Biochemist: The target is a BolA family transcriptional regulator from Robiginitomaculaceae.

Target sequence: MGHIASLIKEKLEANFSPSHLEIIDQSHQHAHHAGAKAHAEQHGHAPGSGESHFHVIIVSEKFKGQGLLARHRAVMDVLADVMDGHVHALSLDAKAP

Starting nanobody: EVQLLESGGGEVQPGGSLRLSCAASGFSVSTYRMSWYRQAPGKQREWVSTIDPGGTLRYAESVKGRFTISRDNAKNTLYLQMSSLRAEDTAVYYCATLDFRLIGGILYGYKYWGQGTLVTVKP

In silico complex, binder last:
């Protein structure tokens, strides 16, 4: 697990005590685009070096009673400083059990 | 349809000031998380500052106390007021926003960038 993925895991575990948490680095799926390769090379990253695109699945009792947008905003507030860095895209599936 | 257009870059002496602007269209700057990034020649793009929809301000340690992020909701414009500029502040400055879309119960967030505006602090 890379450094950014570990930070996401830490923040989500501390704030939501999830019963299920998946953090999937999808950077390789986007590395096939010419733009992604050029971007990585311009910024000193190898193509497919990772940690620019994530998919997060989180299940927590703390989401009970929250609408979809509210629970997703709560997660994104926790990850705000992560989104300030290298991460370009994040998709989020936040569910109550 | 999200568009970001930076302006206000230029040449400045050390210790000088500049104000960068980022005109946004296709969304409201008041409802999105807005950021400034910069990229010096041969270096990775680095985060500079963020303003959240609730108005919370965040700064990279290297610019704290010298740069101020703000927005004008009526003009749909993000600003970066830079002061006490140093040679190491020379870079192309980019405006960015995180666009969110909820599709099928999944939230998709993507970062969008402007074209950048060059700031050169003379040696």
């Amino acid at each position: 697990m890379g450094h950014i993925a570990s930070l996401i895991k830490e923040k989500l575990e501390a704030n939501f005590s999830p019963s299920h948490l998946e953090i999937i680095d999808q950077s390789h799926q986007h590395a096939h685009h010419a733009g992604a390769k050029a971007h990585a090379e311009q910024h000193g990253h190898a193509p497919g070096s990772g940690e620019s695109h994530f998919h997060v699945i989180i299940v927590s009792e703390k989401f009970k009673g929250q609408g979809l947008l509210a629970r997703h905003r709560a997660v994104m507030d926790v990850l705000a400083d992560v989104m300030d860095g290298h991460v370009h895209a994040l998709s989020l599936d936040a569910k109550a059990p | 349809e999200v568009q970001l257009l930076e302006s206000g870059g230029g040449e400045v002496q050390p210790g000088g000031s500049l104000r960068l602007s980022c005109a946004a269209s296709g969304f409201s700057v008041s409802t999105y998380r807005m950021s400034w990034y910069r990229q010096a020649p041969g270096k990775q793009r680095e985060w500079v500052s963020t303003i959240d929809p609730g108005g919370t301000l965040r700064y990279a340690e290297s610019v704290k106390g010298r740069f101020t992020i703000s927005r004008d909701n009526a003009k749909n414009t993000l600003y970066l007021q830079m002061s006490s500029l140093r040679a190491e502040d020379t870079a192309v400055y980019y405006c960015a926003t995180l666009d969110f879309r909820l599709i099928g119960g999944i939230l998709y967030g993507y970062k969008y960038w402007g074209q950048g505006t060059l700031v050169t602090v003379k040696p």

Structural biologist: All structures and outcomes here are computed predictions, untested by experiment.

Biochemist: Numbering sequentially along each chain, what does T50Y+K111H do to the nanobody?

Structural biologist: It is predicted to be very harmful. The binder's Thr50, in CDR2, hydrogen-bonds to target Asp84, while its Lys111, in CDR3, bonds to the target backbone at Met83, Gly85, Val87 and His88. The variant cannot be placed reliably. Histidine may lack lysine's reach and tyrosine may crowd Asp84, but either substitution could be responsible.

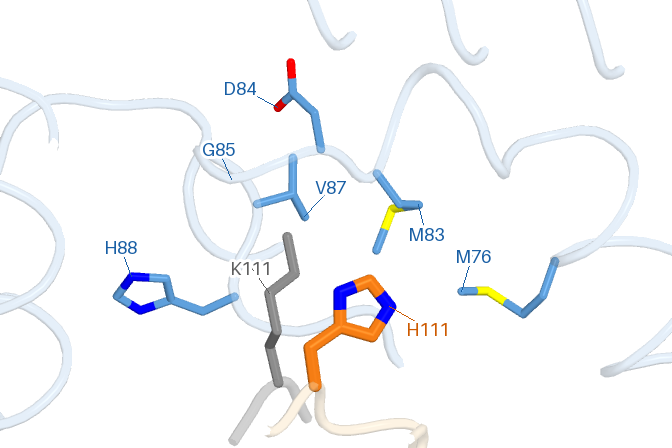
K111H near target Met83, Gly85, Val87 and His88, with the old side chain gray, the new one orange and target residues blue. Only one of the repeated predictions is pictured each time, with dashes for its possible hydrogen bonds; only those that persist from model to model count as bonds in the text.

Biochemist: How does R33L+Y110I fare?

Structural biologist: It comes out far behind the start in the prediction. Arg33, in CDR1, contacts target Ala80 and forms a salt bridge with Asp84, and the binder's Tyr110 rests against target Ala89. With both replaced, no dependable complex emerges. Losing the charge may matter, though the two effects cannot be separated.

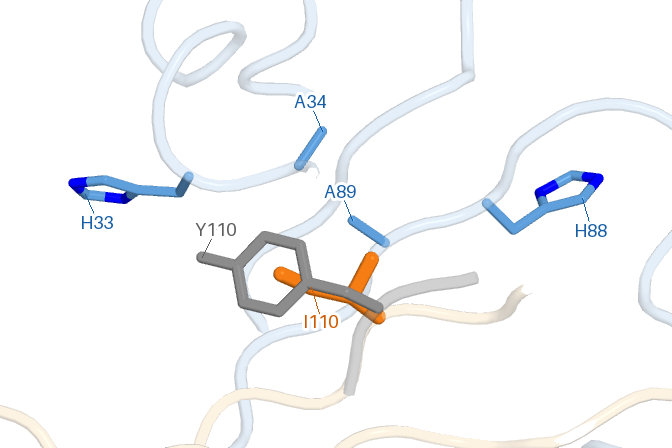
Y110I with target His88 and Ala89.

Biochemist: What about G109A, in CDR3?

Structural biologist: The predicted effect is positive, making this the best design so far. Alanine keeps glycine's backbone hydrogen bond to Leu90, on a target strand. Nearby, binder Leu102 and Gly105 gain contacts with target His72, and binder Leu107 reaches target Met76. Being less flexible than glycine, alanine may steady the loop.

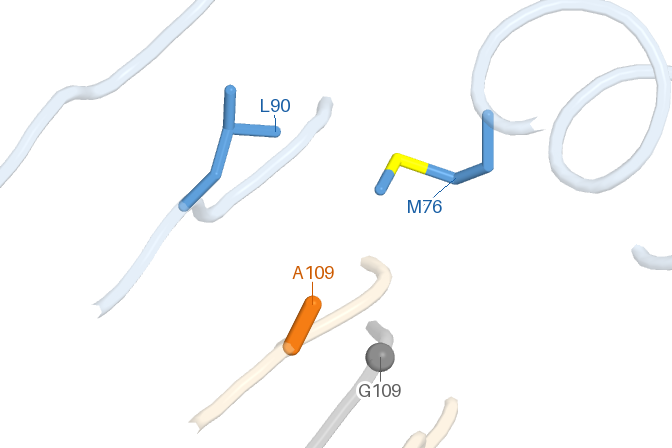
G109A with target Met76 and Leu90.

Biochemist: With Ala109 carried forward, what does L107R do?

Structural biologist: That variant is much less likely to bind, by the model. Leu107 lies against target His72, Met76 and Leu92, and pairs its backbone with that of Leu92. Arginine leaves the binder's placement uncertain, plausibly because a long, charged side chain fits poorly in this largely nonpolar site between helix and strand.

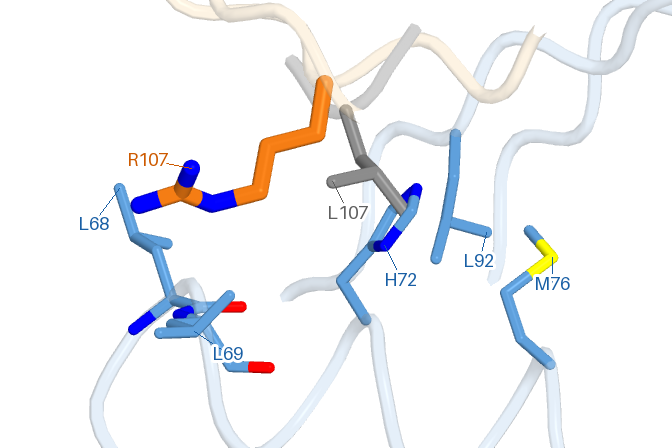
L107R among target His72, Met76 and Leu92.

Biochemist: And L57I+Y110T?

Structural biologist: It is predicted to be harmless, with no gain, so it is not kept. Neither residue at CDR2 position 57 makes steady contact. Tyr110 leans on target His33 and Ala89, whereas threonine only grazes His88 and Ala89. Binder Leu107 also loses its packing against target Leu92, at no evident cost.

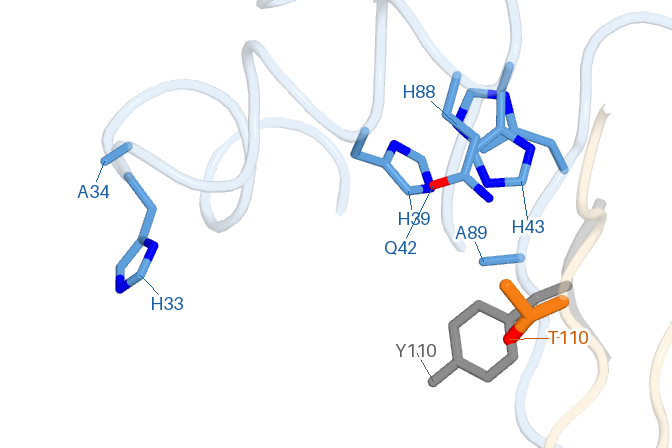
Y110T with target His33, His88 and Ala89.

Biochemist: What happens with Y110S alone?

Structural biologist: It comes out level, and tyrosine stays. Serine keeps the contact with target Ala89 but not His33. The binder's Trp113 gains a hydrogen bond to target His43, while its Leu107 loses packing against target Leu92. The aromatic ring at 110 seems dispensable.

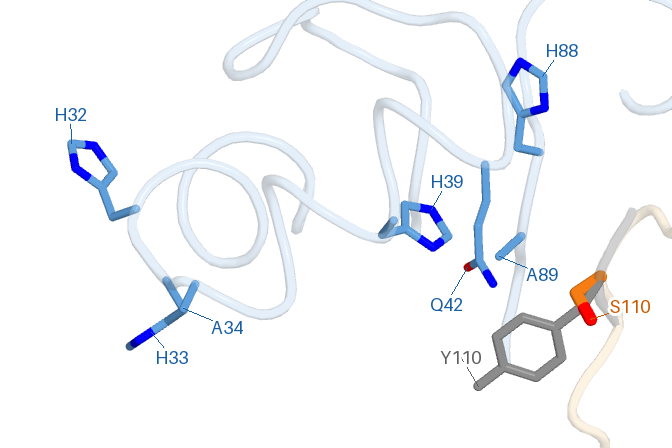
Y110S with target His33, His88 and Ala89.

Biochemist: How about L102S, also in CDR3?

Structural biologist: It is predicted to be tolerated, but no better, and is set aside. Leu102 sits against Leu68 and His72 on a target helix. Serine hardly reaches His72, and binder Gly105 loses its hydrogen bond to that histidine, suggesting these contacts are secondary.

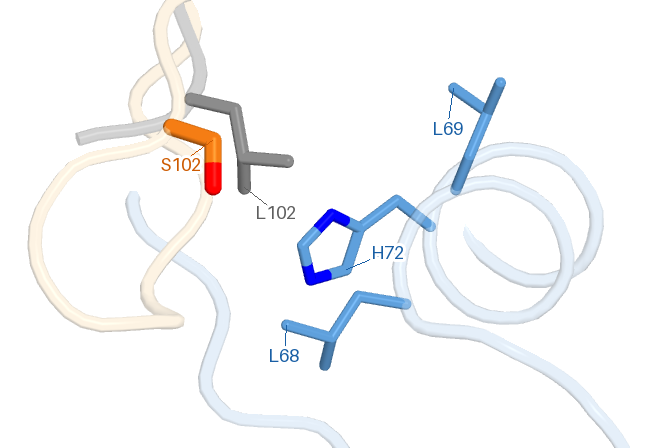
L102S beside target Leu68, Leu69 and His72.

Biochemist: What does I103L+A109P give?

Structural biologist: The predicted effect is strongly negative. Binder Ile103 has no steady contact, while Ala109 bonds to the backbone of target Leu90, and the variant has no trustworthy docked position. Proline lacks the amide hydrogen used in strand pairing, so it is the likelier cause, although I103L is not cleared.

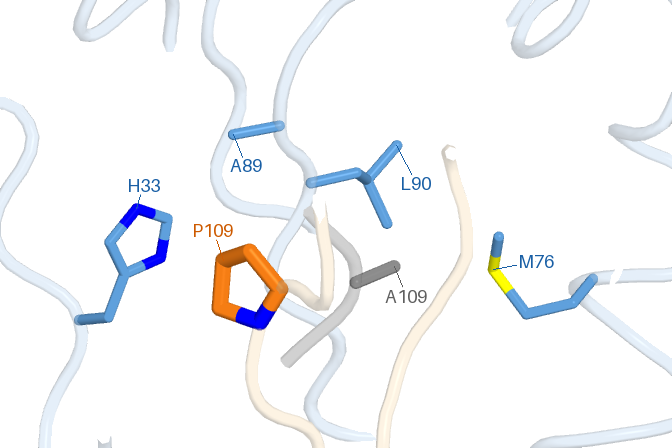
A109P laid onto the earlier design's pose, near target Ala89 and Leu90.

Biochemist: And G54R+F100L?

Structural biologist: This pair comes out ahead in the prediction, and both substitutions are carried forward. In CDR2, Gly54 has no steady contact, whereas arginine just reaches target Asp77. In CDR3, leucine touches target Met76 more lightly than phenylalanine does. Binder Thr50 also settles against target Asp84. Positive charge near an acidic helix may help, but neither substitution can be credited alone.

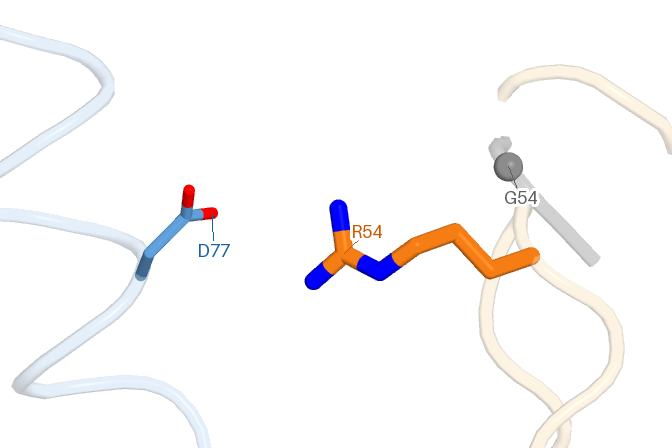
G54R with target Asp77.

Biochemist: What is the effect of R33Q?

Structural biologist: It is predicted to be neutral, and arginine stays. Glutamine gives up the contact with target Ala80 and the salt bridge to Asp84, which it merely brushes, and binder Thr50 loses its packing there. In this design, at least, the charge at 33 appears optional, so its loss alone may not explain R33L+Y110I.

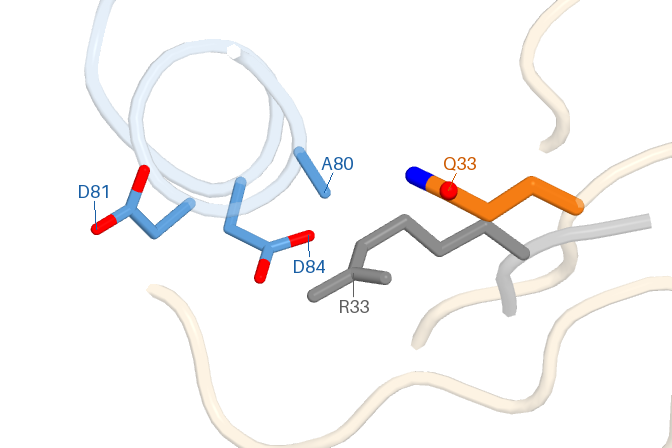
R33Q near target Ala80, Asp81 and Asp84.

Biochemist: How does L100M compare?

Structural biologist: It is about as likely to bind, by the model, so leucine remains. Flexible methionine makes fuller contact with target Met76, but binder Thr50 and Leu107 lose packing against target Asp84 and Leu92, respectively. These changes may offset each other.

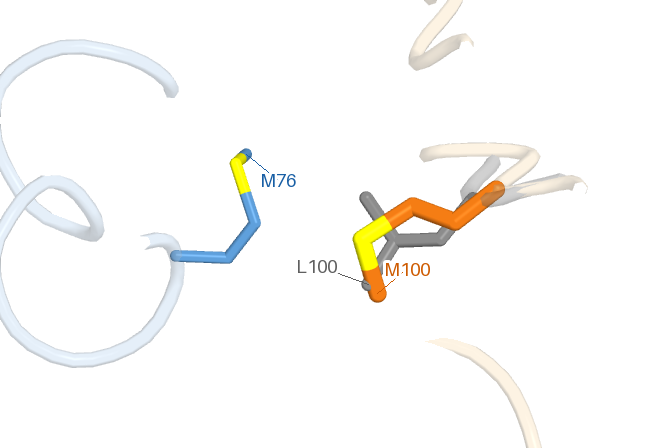
L100M with target Met76.

Biochemist: What about Y110T by itself?

Structural biologist: The prediction is essentially unchanged, and it is not adopted. Tyrosine's packing against target Ala89 gives way to glancing contacts with His88 and Ala89. As with serine, a small polar residue seems sufficient here.

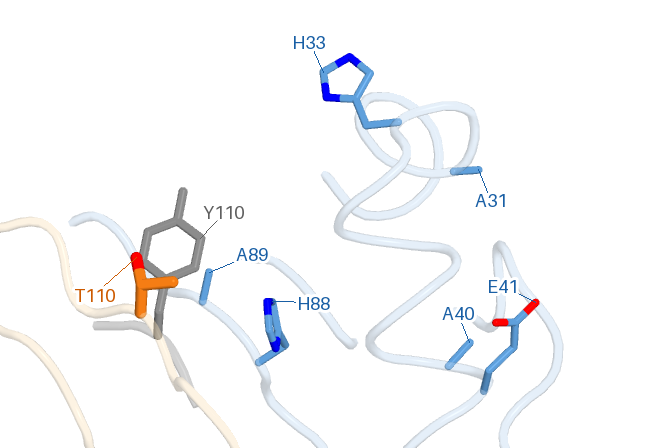
Y110T near target His33, His88 and Ala89.

Biochemist: How does T50H+I103E fare?

Structural biologist: It is predicted to be harmful. Histidine keeps a hydrogen bond to target Asp84 but loses threonine's close fit, and binder Arg58 loses its salt bridge to that aspartate. Position 103 has no steady contact either way. The larger ring may disturb the arrangement around Asp84, though the added negative charge could also contribute.

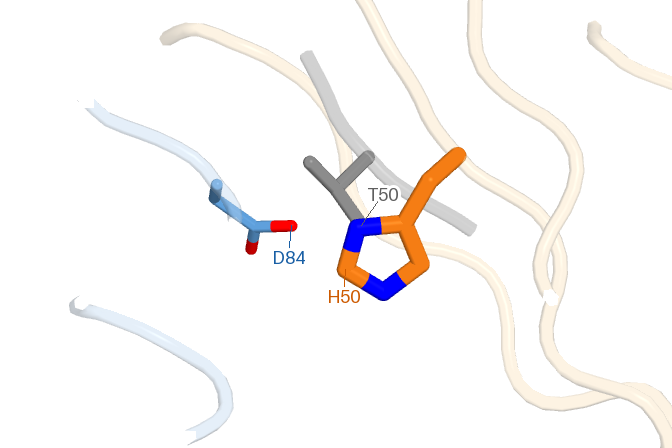
T50H with target Asp84.

Biochemist: What does L107N do?

Structural biologist: It falls far behind the best design so far in the prediction. Asparagine keeps the backbone bond to target Leu92 and the His72 contact, and adds a hydrogen bond to the Leu68 backbone, but loses leucine's packing against Met76 and Leu92. Binder Ala109 now meets target Met76, while binder Leu102 and Gly105 let go of His72. A new polar bond apparently cannot replace the nonpolar fit.

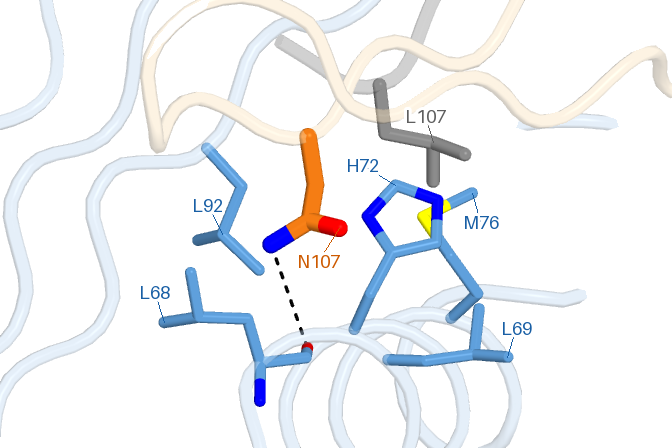
L107N among target Leu68, His72, Met76 and Leu92.

Biochemist: And T56R, in CDR2?

Structural biologist: It is predicted to be advantageous and joins the best design so far. Threonine makes no steady contact, whereas arginine forms a salt bridge with target Asp81. The binder's framework Tyr37 also shifts its hydrogen bonding from the target backbone at Asp84 to Met83 and Gly85. Arginine's length and charge probably suit this acidic patch.

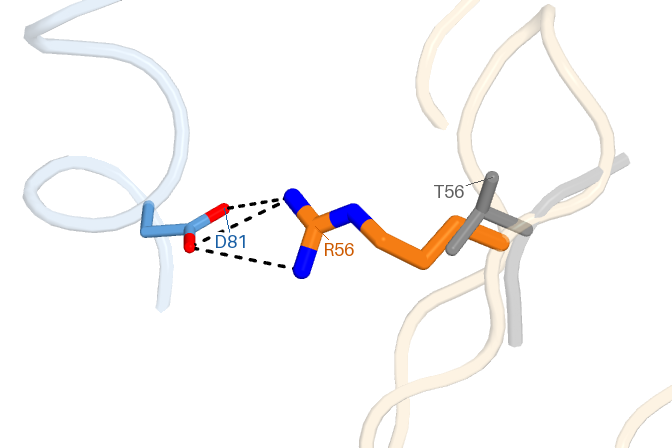
T56R with target Asp81.

Biochemist: What happens with R58Y?

Structural biologist: The predicted effect is negative, so arginine stays. Arg58, in CDR2, forms salt bridges with target Asp81 and Asp84, while uncharged tyrosine makes no lasting contact. Binder Arg33 also loses its bridge to Asp81, and Tyr37 returns to the target's Asp84 backbone. Arg58 may help organize this whole polar network.

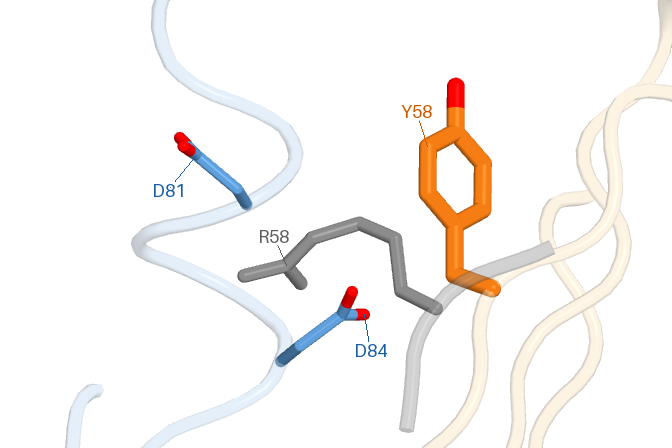
R58Y with target Asp81 and Asp84.

Biochemist: How about Y108H, in CDR3?

Structural biologist: It is predicted to be harmless, without benefit, and is not kept. Tyrosine lies against target Ser91, while the smaller histidine only skims Leu90 and Ser91. Close packing here seems to matter little.

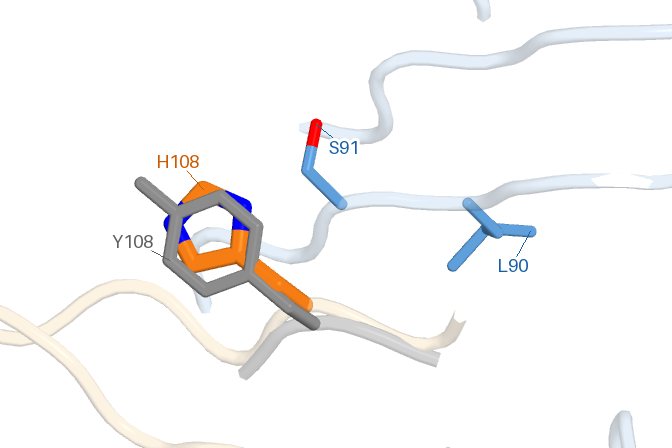
Y108H with target Leu90 and Ser91.

Biochemist: Which design is best overall?

Structural biologist: The one carrying G54R+T56R+F100L+G109A, which comes out far ahead of the start and has a confidently predicted interface.

Its sequence: EVQLLESGGGEVQPGGSLRLSCAASGFSVSTYRMSWYRQAPGKQREWVSTIDPRGRLRYAESVKGRFTISRDNAKNTLYLQMSSLRAEDTAVYYCATLDLRLIGGILYAYKYWGQGTLVTVKP

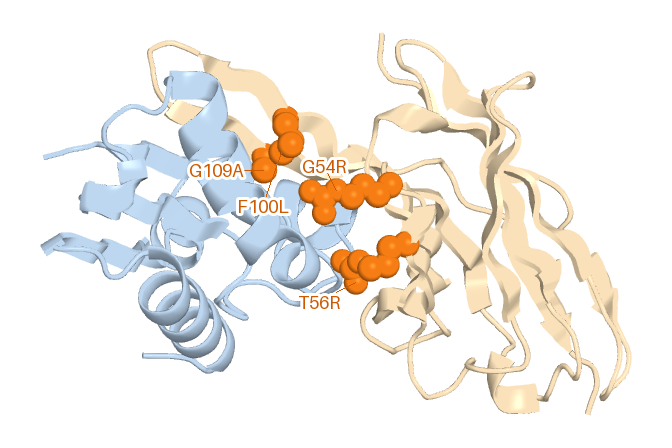
The whole final complex, with the target pale blue, the binder pale orange and side chains that differ from the start as orange spheres.

Biochemist: So what does this target want from a binder?

Structural biologist: The predictions favor a CDR3 whose backbone at 107, 109 and 111 pairs with target Leu92, Leu90 and His88. Alanine is preferred over glycine at 109, and position 107 calls for a nonpolar side chain such as leucine against target His72, Met76 and Leu92. Binder Lys111 and Thr50 look worth keeping for their hydrogen bonds, though neither is changed alone.

They also favor positive charge in CDR2, facing the target's acidic patch. In the final model, Arg54 pairs with target Asp77, Arg56 with Asp81, and Arg58 with Asp81 and Asp84, with the clearest support for Arg56 and Arg58. Binder positions 33, 100, 102, 108 and 110 tolerate the single substitutions tried.

The predictions argue against a polar or charged residue at 107, against losing Arg58 and, less certainly, against proline at 109 or a bulky ring at 50.